User: The target is an MPN domain-containing protein from Kwoniella.

Target sequence: MAATSSTTTKYTYTLTPLSYTLPILHAARYPSSTVIGVFLSSSSLGSESAELPIAVDEAIPLIHQHTTLSPITKASLSLVEEYAKLNKKRIVGIYVARAAEFAGAGLGRSGERILRALRESWDGVFGLLLDDEKLTAGEAAYIPYLPVANSPDFKPSTSNPTLTDSGSNTLPGPFSLPELPANLPTRVIEVIREQRIHSDLRDFDDHLDDP

Starting binder: MKSPKERFEEIRKKPLEEMSEEERKEVANELPELLYMIATGEISEEEGLEYLKKFAEVLFKKS

Structure prediction before any mutation:
């Protein structure tokens, strides 16, 4: 058993259809810029058992301008923290989607800064980086980033089973997708593609219906 | 039935001292939808920030 490049995570996570899908919709709206948001879980509170999966039951976008942590970004995070307290939830992670020109470049400075801050409050925080190539292929579209032992850094999960090339409901690392609906990653990309086609047709029809 | 933007405008206009604790919780629970609508562009950033100022008053109980 090698201890090199080890992560500290002792938790497992299950995404919901909403928490899987919302970051993808956010990114699709802004394909040429970085988007960031946070994940919340009610099941992470009151349980110190690492044996139970953490249900990631909400995804909430943060307001940001380009790639900087503006005062507005900090304000939106503070509001979400208070919302979480009122609803007995914890912020358990973040998502990041970056413009295609930054493929392979990781979470970026803003994402890393937010993750480091969240880790000070809870040691199980994670990042999910949206991978455009996996998304387009109808695969589970995130690359997980997990905290590194004895370091403020996060690294991508590299435990990829080679059997996940079939577009299955699996993510690398300690993450799973919901059992229902089946084939969620494929369904999400199909919905996005259909919405784009339908929106174009709807815009055309609306012009004809507006005498 | 009121659109989300109409609900946010009503929230923005209502004085904090006229809100019950139950109403404040209801406002707090609108925060994810507001942030989502700003993120997708359904509400402009400028309008969204005006609504968020009111949400901050409600969530942090500034009066």
């Amino acid at each position: 058993m090698a201890a090199t490049s080890s992560t500290t995570t002792k938790y497992t996570y299950t995404l919901t259809p909403l928490s899987y899908t919302l970051p993808i919709l956010h990114a699709a709206r802004y394909p040429s810029s970085t988007v960031i948001g946070v994940f919340l879980s009610s099941s992470s509170l009151g349980s110190e058992s690492a044996e139970l999966p953490i249900a990631v039951d909400e995804a909430i976008p943060l307001i940001h301008q380009h790639t900087t942590l503006s005062p507005i970004t900090k304000a939106s995070l503070s509001l979400v923290e208070e919302y979480a307290k009122l609803n007995k939830k914890r912020i358990v992670g973040i998502y990041v989607a970056r413009a295609a020109e930054f493929a392979g470049a990781g979470l970026g400075r803003s994402g890393e800064r937010i993750l480091r801050a969240l880790r000070e409050s809870w040691d199980g925080v994670f990042g999910l980086l949206l991978d455009d190539e996996k998304l387009t292929a109808g695969e589970a579209a995130y690359i997980p980033y997990l905290p590194v032992a004895n370091s403020p850094d996060f690294k991508p999960s590299t435990s990829n089973p080679t059997l996940t090339d079939s577009g299955s409901n699996t993510l690398p690392g300690p993450f799973s997708l919901p059992e229902l609906p089946a084939n969620l990653p494929t369904r999400v990309i199909e919905v996005i593609r259909e919405q784009r086609i339908h929106s174009d047709l709807r815009d055309f029809d609306d012009h004809l219906d507006d005498p | 039935m009121k659109s989300p933007k109409e609900r946010f405008e009503e929230i923005r206009k209502k004085p904090l001292e006229e809100m019950s604790e139950e109403e404040r919780k209801e406002v707090a629970n609108e925060l994810p939808e507001l942030l989502y609508m700003i993120a997708t562009g359904e509400i402009s950033e400028e309008e969204g920030l005006e609504y968020l100022k009111k949400f901050a008053e409600v969530l942090f109980k500034k009066s």

Model: Every structure here, and every gain or loss in binding, is a computed estimate rather than a measurement.

User: What's the binder replacement E45N likely to do to binding?

Model: Likely diminish it. E45, in binder helix 3, grazes the target's H64 and Q65, while the shorter, uncharged asparagine only brushes target I63. Such faint contacts don't explain the loss. The starting binder remains the working design.

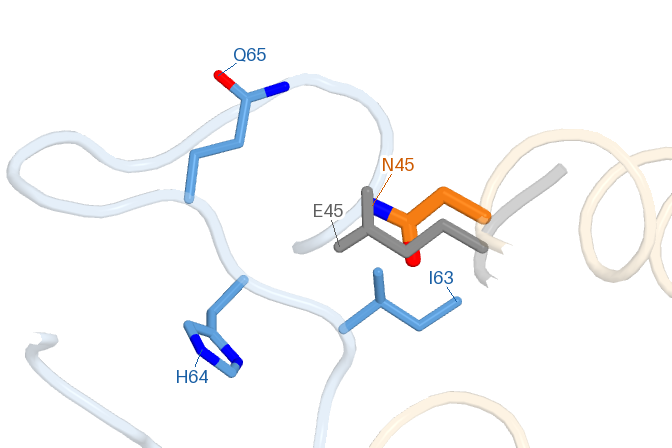
E45N near target I63, H64 and Q65, with the old side chain gray, the new one orange and target residues blue. Here and below, any dashes link polar atoms that lie close in one sampled model; some don't hold up in repeat predictions, and the text doesn't count them.

User: Would A39L be a step backward for this binder?

Model: Yes, predicted binding worsens sharply. A39, in binder helix 2, rests against target H26 and P61, and its backbone hydrogen-bonds to target Y30. The mutant has no reliable bound structure, perhaps because leucine is too bulky for so close an approach. Alanine stays.

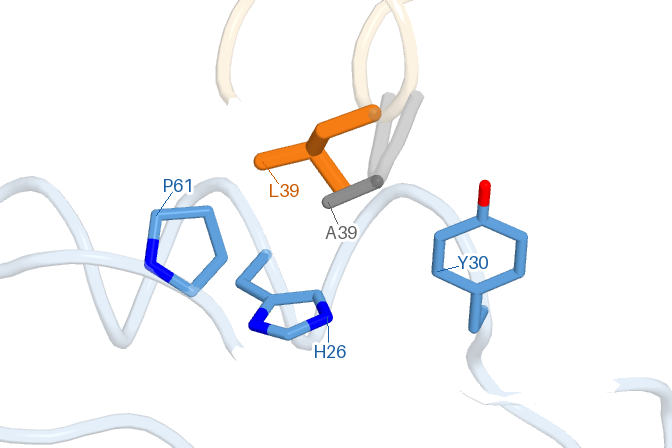
A39L with target H26, Y30 and P61.

User: Would P32Y hurt how this binder sticks to the target?

Model: Yes, it's predicted to hurt badly. The compact proline in helix 2 sits against target I60 and Y83. A large aromatic ring may not fit there, though the mutant's placement is too uncertain to tell. Proline is kept.

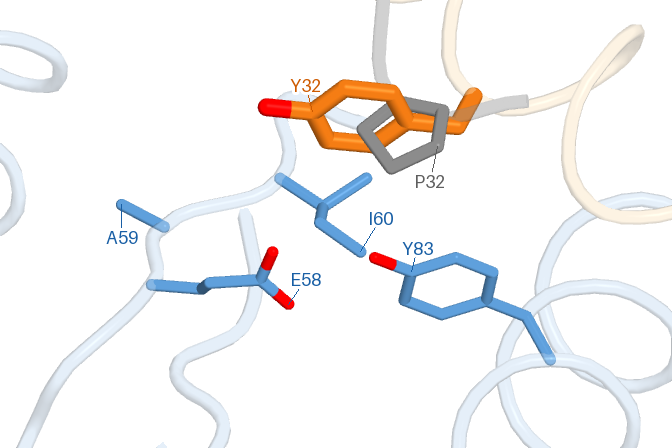
P32Y with target E58, A59, I60 and Y83.

User: What are P32V, F55V and L59S together likely to do?

Model: Likely diminish binding greatly, so all are dropped. Besides changing the proline, they shrink two helix 3 residues: F55, which skims target L79, and L59, which lies against target L79, E82 and Y83. No dependable complex emerges. Lost nonpolar contact is plausible, but no single replacement can be blamed.

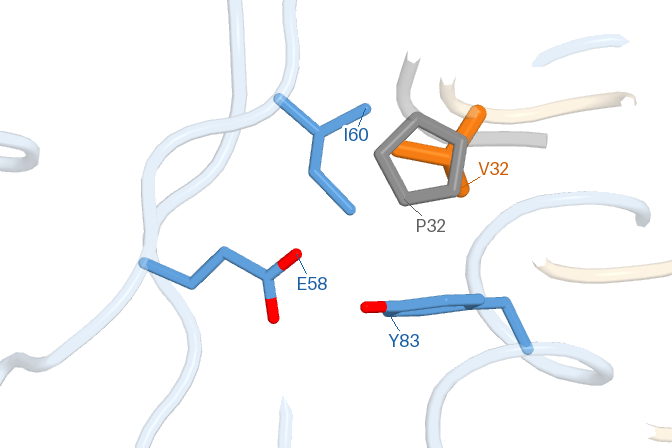
P32V with target E58, I60 and Y83.

User: Would N29L, Y36F and L59K be a step backward?

Model: Yes, a long one in predicted binding, and none is kept. Leucine cannot make N29's hydrogen bond to target N87, phenylalanine removes the hydroxyl from a ring touching target L22 and P61, and lysine puts charge where L59 met target L79. Any could matter, as the mutant's position on the target is unresolved.

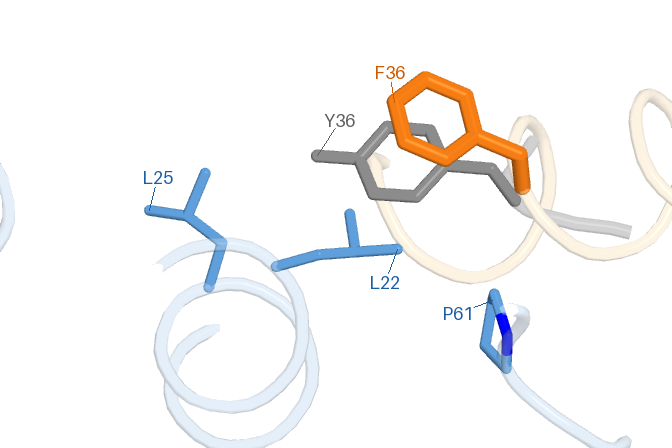
Y36F with target L22, L25 and P61.

User: Would A39R, L59H and F60K hurt how it sticks?

Model: Yes, they're predicted to hurt severely, leaving the working design unchanged. No trustworthy bound arrangement appears. Arginine may crowd alanine's spot by target H26 and P61, while the other replacements make a hydrophobic pair polar, including F60, which lay against target S78, L79 and E82.

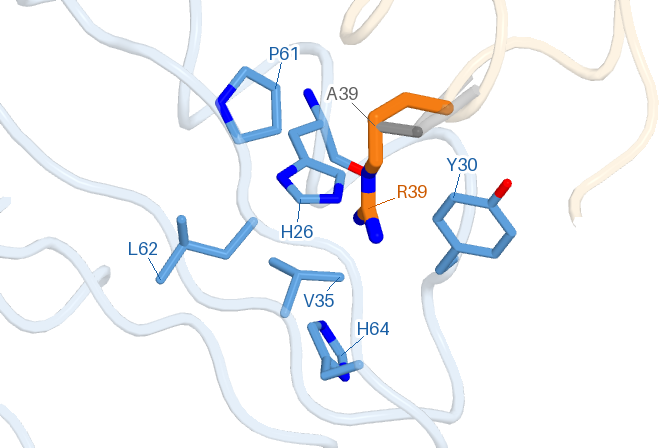
A39R laid onto the working design's pose, with target H26, Y30, P61 and nearby residues.

User: What are L49F, F55A and L59N likely to do to binding?

Model: Likely weaken it a great deal, so they are set aside. Binder L49, which touches target I72, grows, while two side chains facing target L79 become smaller or polar. This may spoil the hydrophobic face of helix 3, but the new contacts can't be reliably modelled.

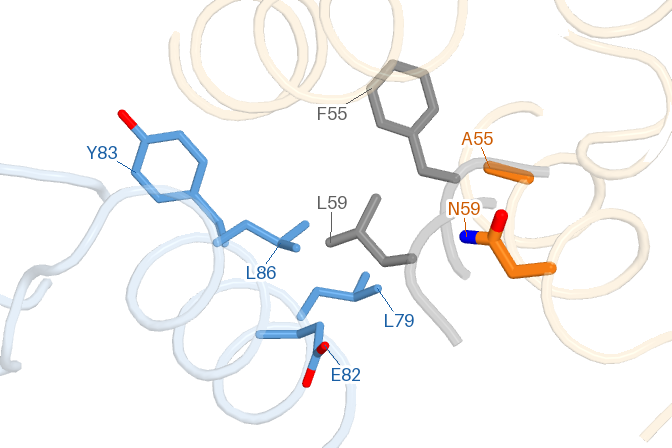
L59N and F55A laid onto the working design's pose, with target L79, E82, Y83 and L86.

User: Would T40S be a step backward?

Model: No, a predicted step forward, and it enters the working design. Both residues hydrogen-bond to target R29 through the helix 2 backbone, so losing threonine's methyl group preserves that link. Elsewhere, binder E45 now settles against target Q65, which may contribute to the gain.

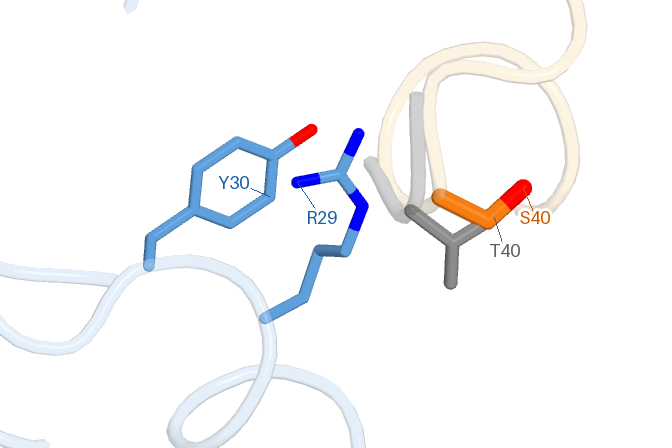
T40S with target R29 and Y30.

User: Would N29S, P32L and F60K hurt binding?

Model: Yes, they're expected to hurt heavily, and none carries forward. Serine may fall short of target N87, leucine may crowd target I60 and Y83, and lysine brings charge to the position facing target L79. Without a credible bound structure, these remain guesses.

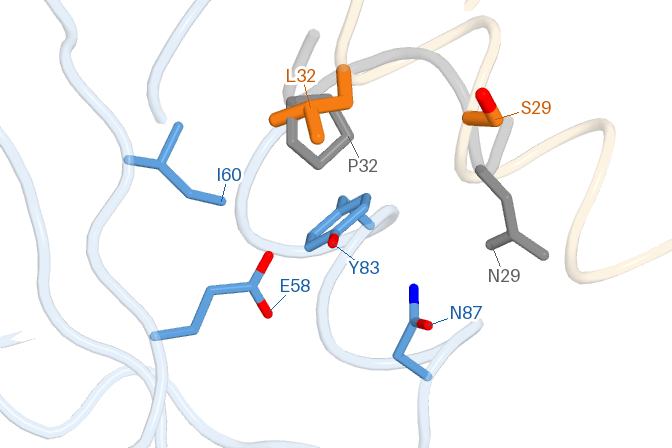
P32L and N29S with target E58, I60, Y83 and N87.

User: What are L35K, L49F and F60H likely to do?

Model: Likely diminish binding steeply, so the working design stands. Binder L35 nestles against target I60 and I63, where burying a charge should be costly. However, the residues facing target I72 and L79 change too, and the mutant has no clear placement, so the causes can't be separated.

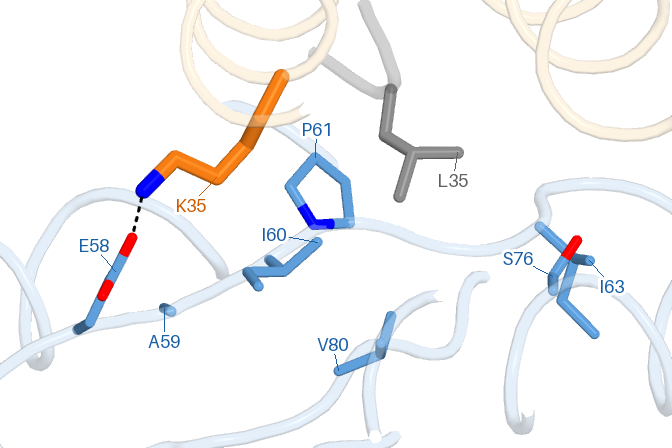
L35K with target residues including I60, I63, S76 and V80.

User: Would L35F set this binder back?

Model: No, predicted binding improves, and F35 joins S40 in the working design. The ring keeps leucine's contacts with target I60 and I63 and also reaches P61, S76 and V80, apparently filling a largely nonpolar hollow more fully. Binder E45 gains contact with target I63, while binder L52 loses target L79.

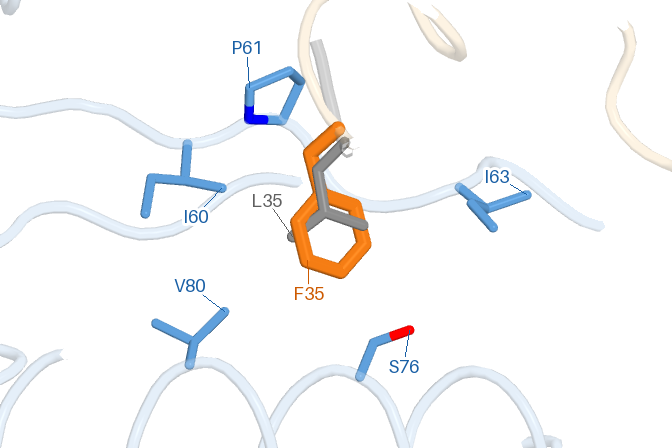
L35F with target I60, P61, I63, S76 and V80.

User: Would L31Q hurt how it sticks?

Model: Yes, it's predicted to hurt a lot. L31, in helix 2, leans on target L79 and V80. Glutamine still touches L79 and even hydrogen-bonds to its backbone, but loses V80. The new bond probably can't repay the cost of burying a polar group, and leucine stays.

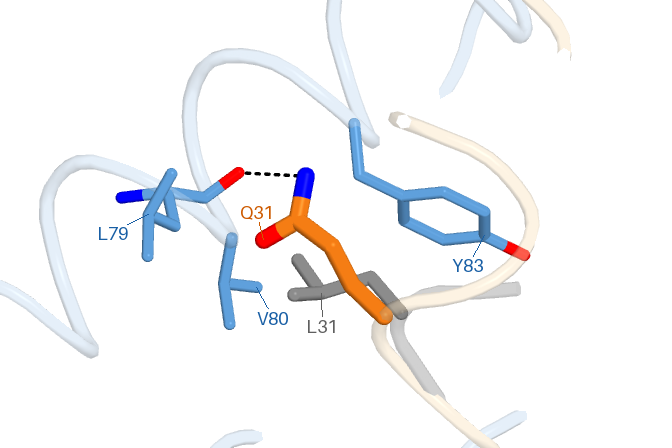
L31Q with target L79, V80 and Y83.

User: What's P32I likely to do to binding?

Model: Likely diminish it greatly, so proline remains. Isoleucine keeps target I60 and Y83 and adds V80. Yet despite further contacts gained elsewhere, binder L31 loses target V80, and binder A39 loses its backbone hydrogen bond to target Y30. The larger side chain may nudge helix 2 out of position.

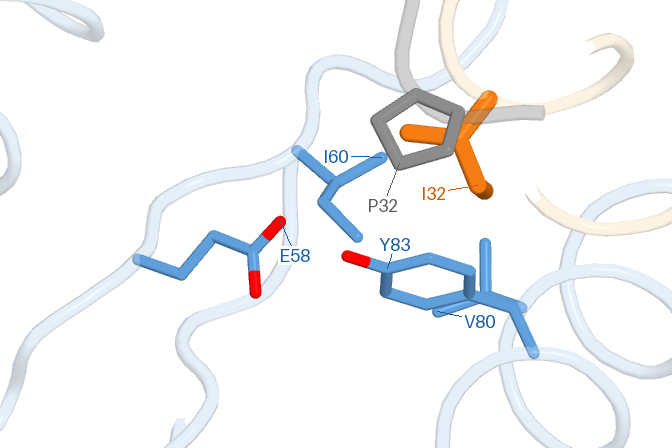
P32I with target E58, I60, V80 and Y83.

User: Would E45N, K53E and F60L be a step backward?

Model: No, a step forward in predicted binding, and all three join the working design. N45 trades contact with target I63 for a hydrogen bond to Q65. Position 53 has no consistent target contact before or after, and L60 keeps target S78 and L79 but leaves E82.

Binder L49 and L52 gain target I63, binder F55 gains target L79, and binder L59 loses target E82, suggesting that helix 3 resettles. No replacement can take sole credit, and E45N alone was unfavorable in the starting binder.

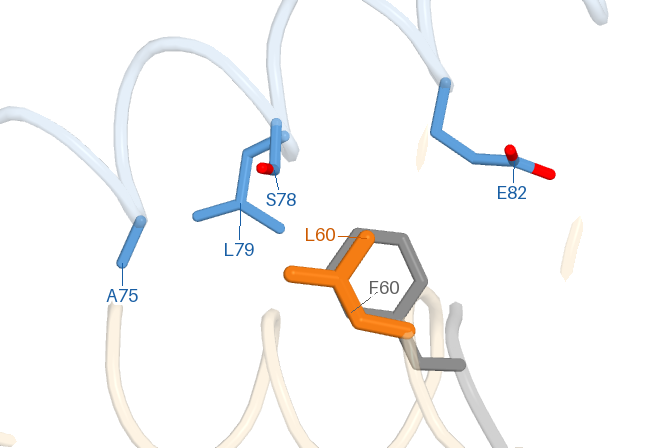
F60L with target A75, S78, L79 and E82.

User: Would F35L, Y36R and L49E hurt binding?

Model: Yes, they're predicted to hurt, and are dropped. F35 now touches target I60, P61, L62 and S76, whereas leucine reaches just I60 and I63. R36 retains target L22 and P61 but lacks tyrosine's hydrogen bond to the target A59 backbone. E49 keeps target I72 and loses I63. Each loss could contribute.

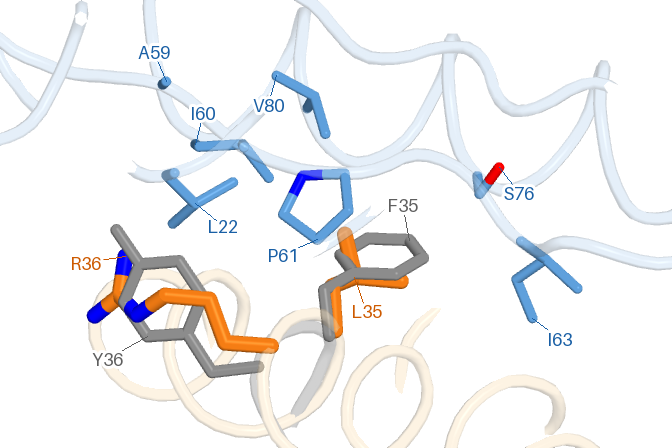
F35L and Y36R with target residues including L22, A59, I60, P61 and I63.

User: What's F55L likely to do to binding?

Model: Likely diminish it, so phenylalanine stays. Either side chain touches target L79, and binder K25, A28 and A56 even gain contacts with target L86, Y83 and L79, respectively. The contacts don't account for this decline.

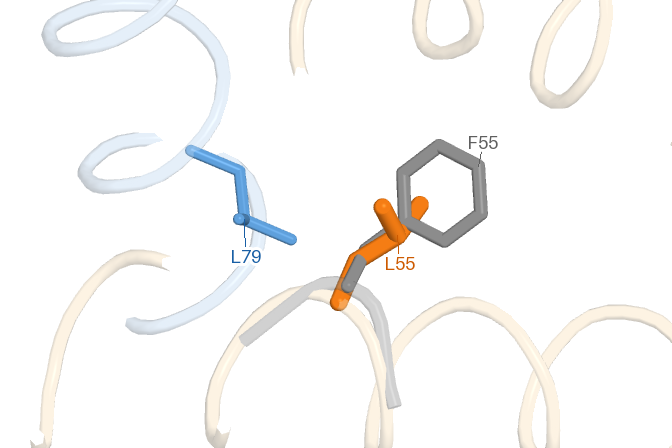
F55L with target L79.

User: Which design comes out best overall?

Model: The one carrying L35F, T40S, E45N, K53E and F60L. It is predicted to bind far better than the starting binder, with a confidently modelled interface.

Final binder: MKSPKERFEEIRKKPLEEMSEEERKEVANELPELFYMIASGEISNEEGLEYLEKFAEVLLKKS

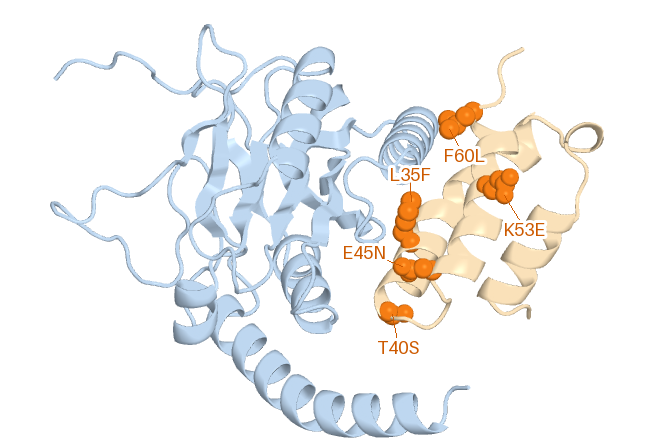
The final complex, with the target pale blue, the binder pale orange and side chains that differ from the start as orange spheres.

User: What does this target want from a binder?

Model: The predictions favor a mostly hydrophobic face across two helices. On helix 2, they favor leucine at 31 against target L79 and V80, proline at 32 against target I60 and Y83, and phenylalanine at 35 by target I60 and P61. Small residues suit 39 and 40, with alanine's backbone bonding to target Y30 and serine preferred next door.

On helix 3, the best model has binder L49 and L52 covering target I63, and binder F55, L59 and L60 surrounding target L79. Binder N29, Y36 and N45 add hydrogen bonds to target N87, A59 and Q65, respectively. Of these residues, only F55 is favored by a single-replacement comparison.

The predictions argue against extra bulk at 32 or 39 and a polar side chain like glutamine at 31. More tentatively, since those replacements come in combinations, they also discourage charged or polar residues at 35, 49, 59 and 60.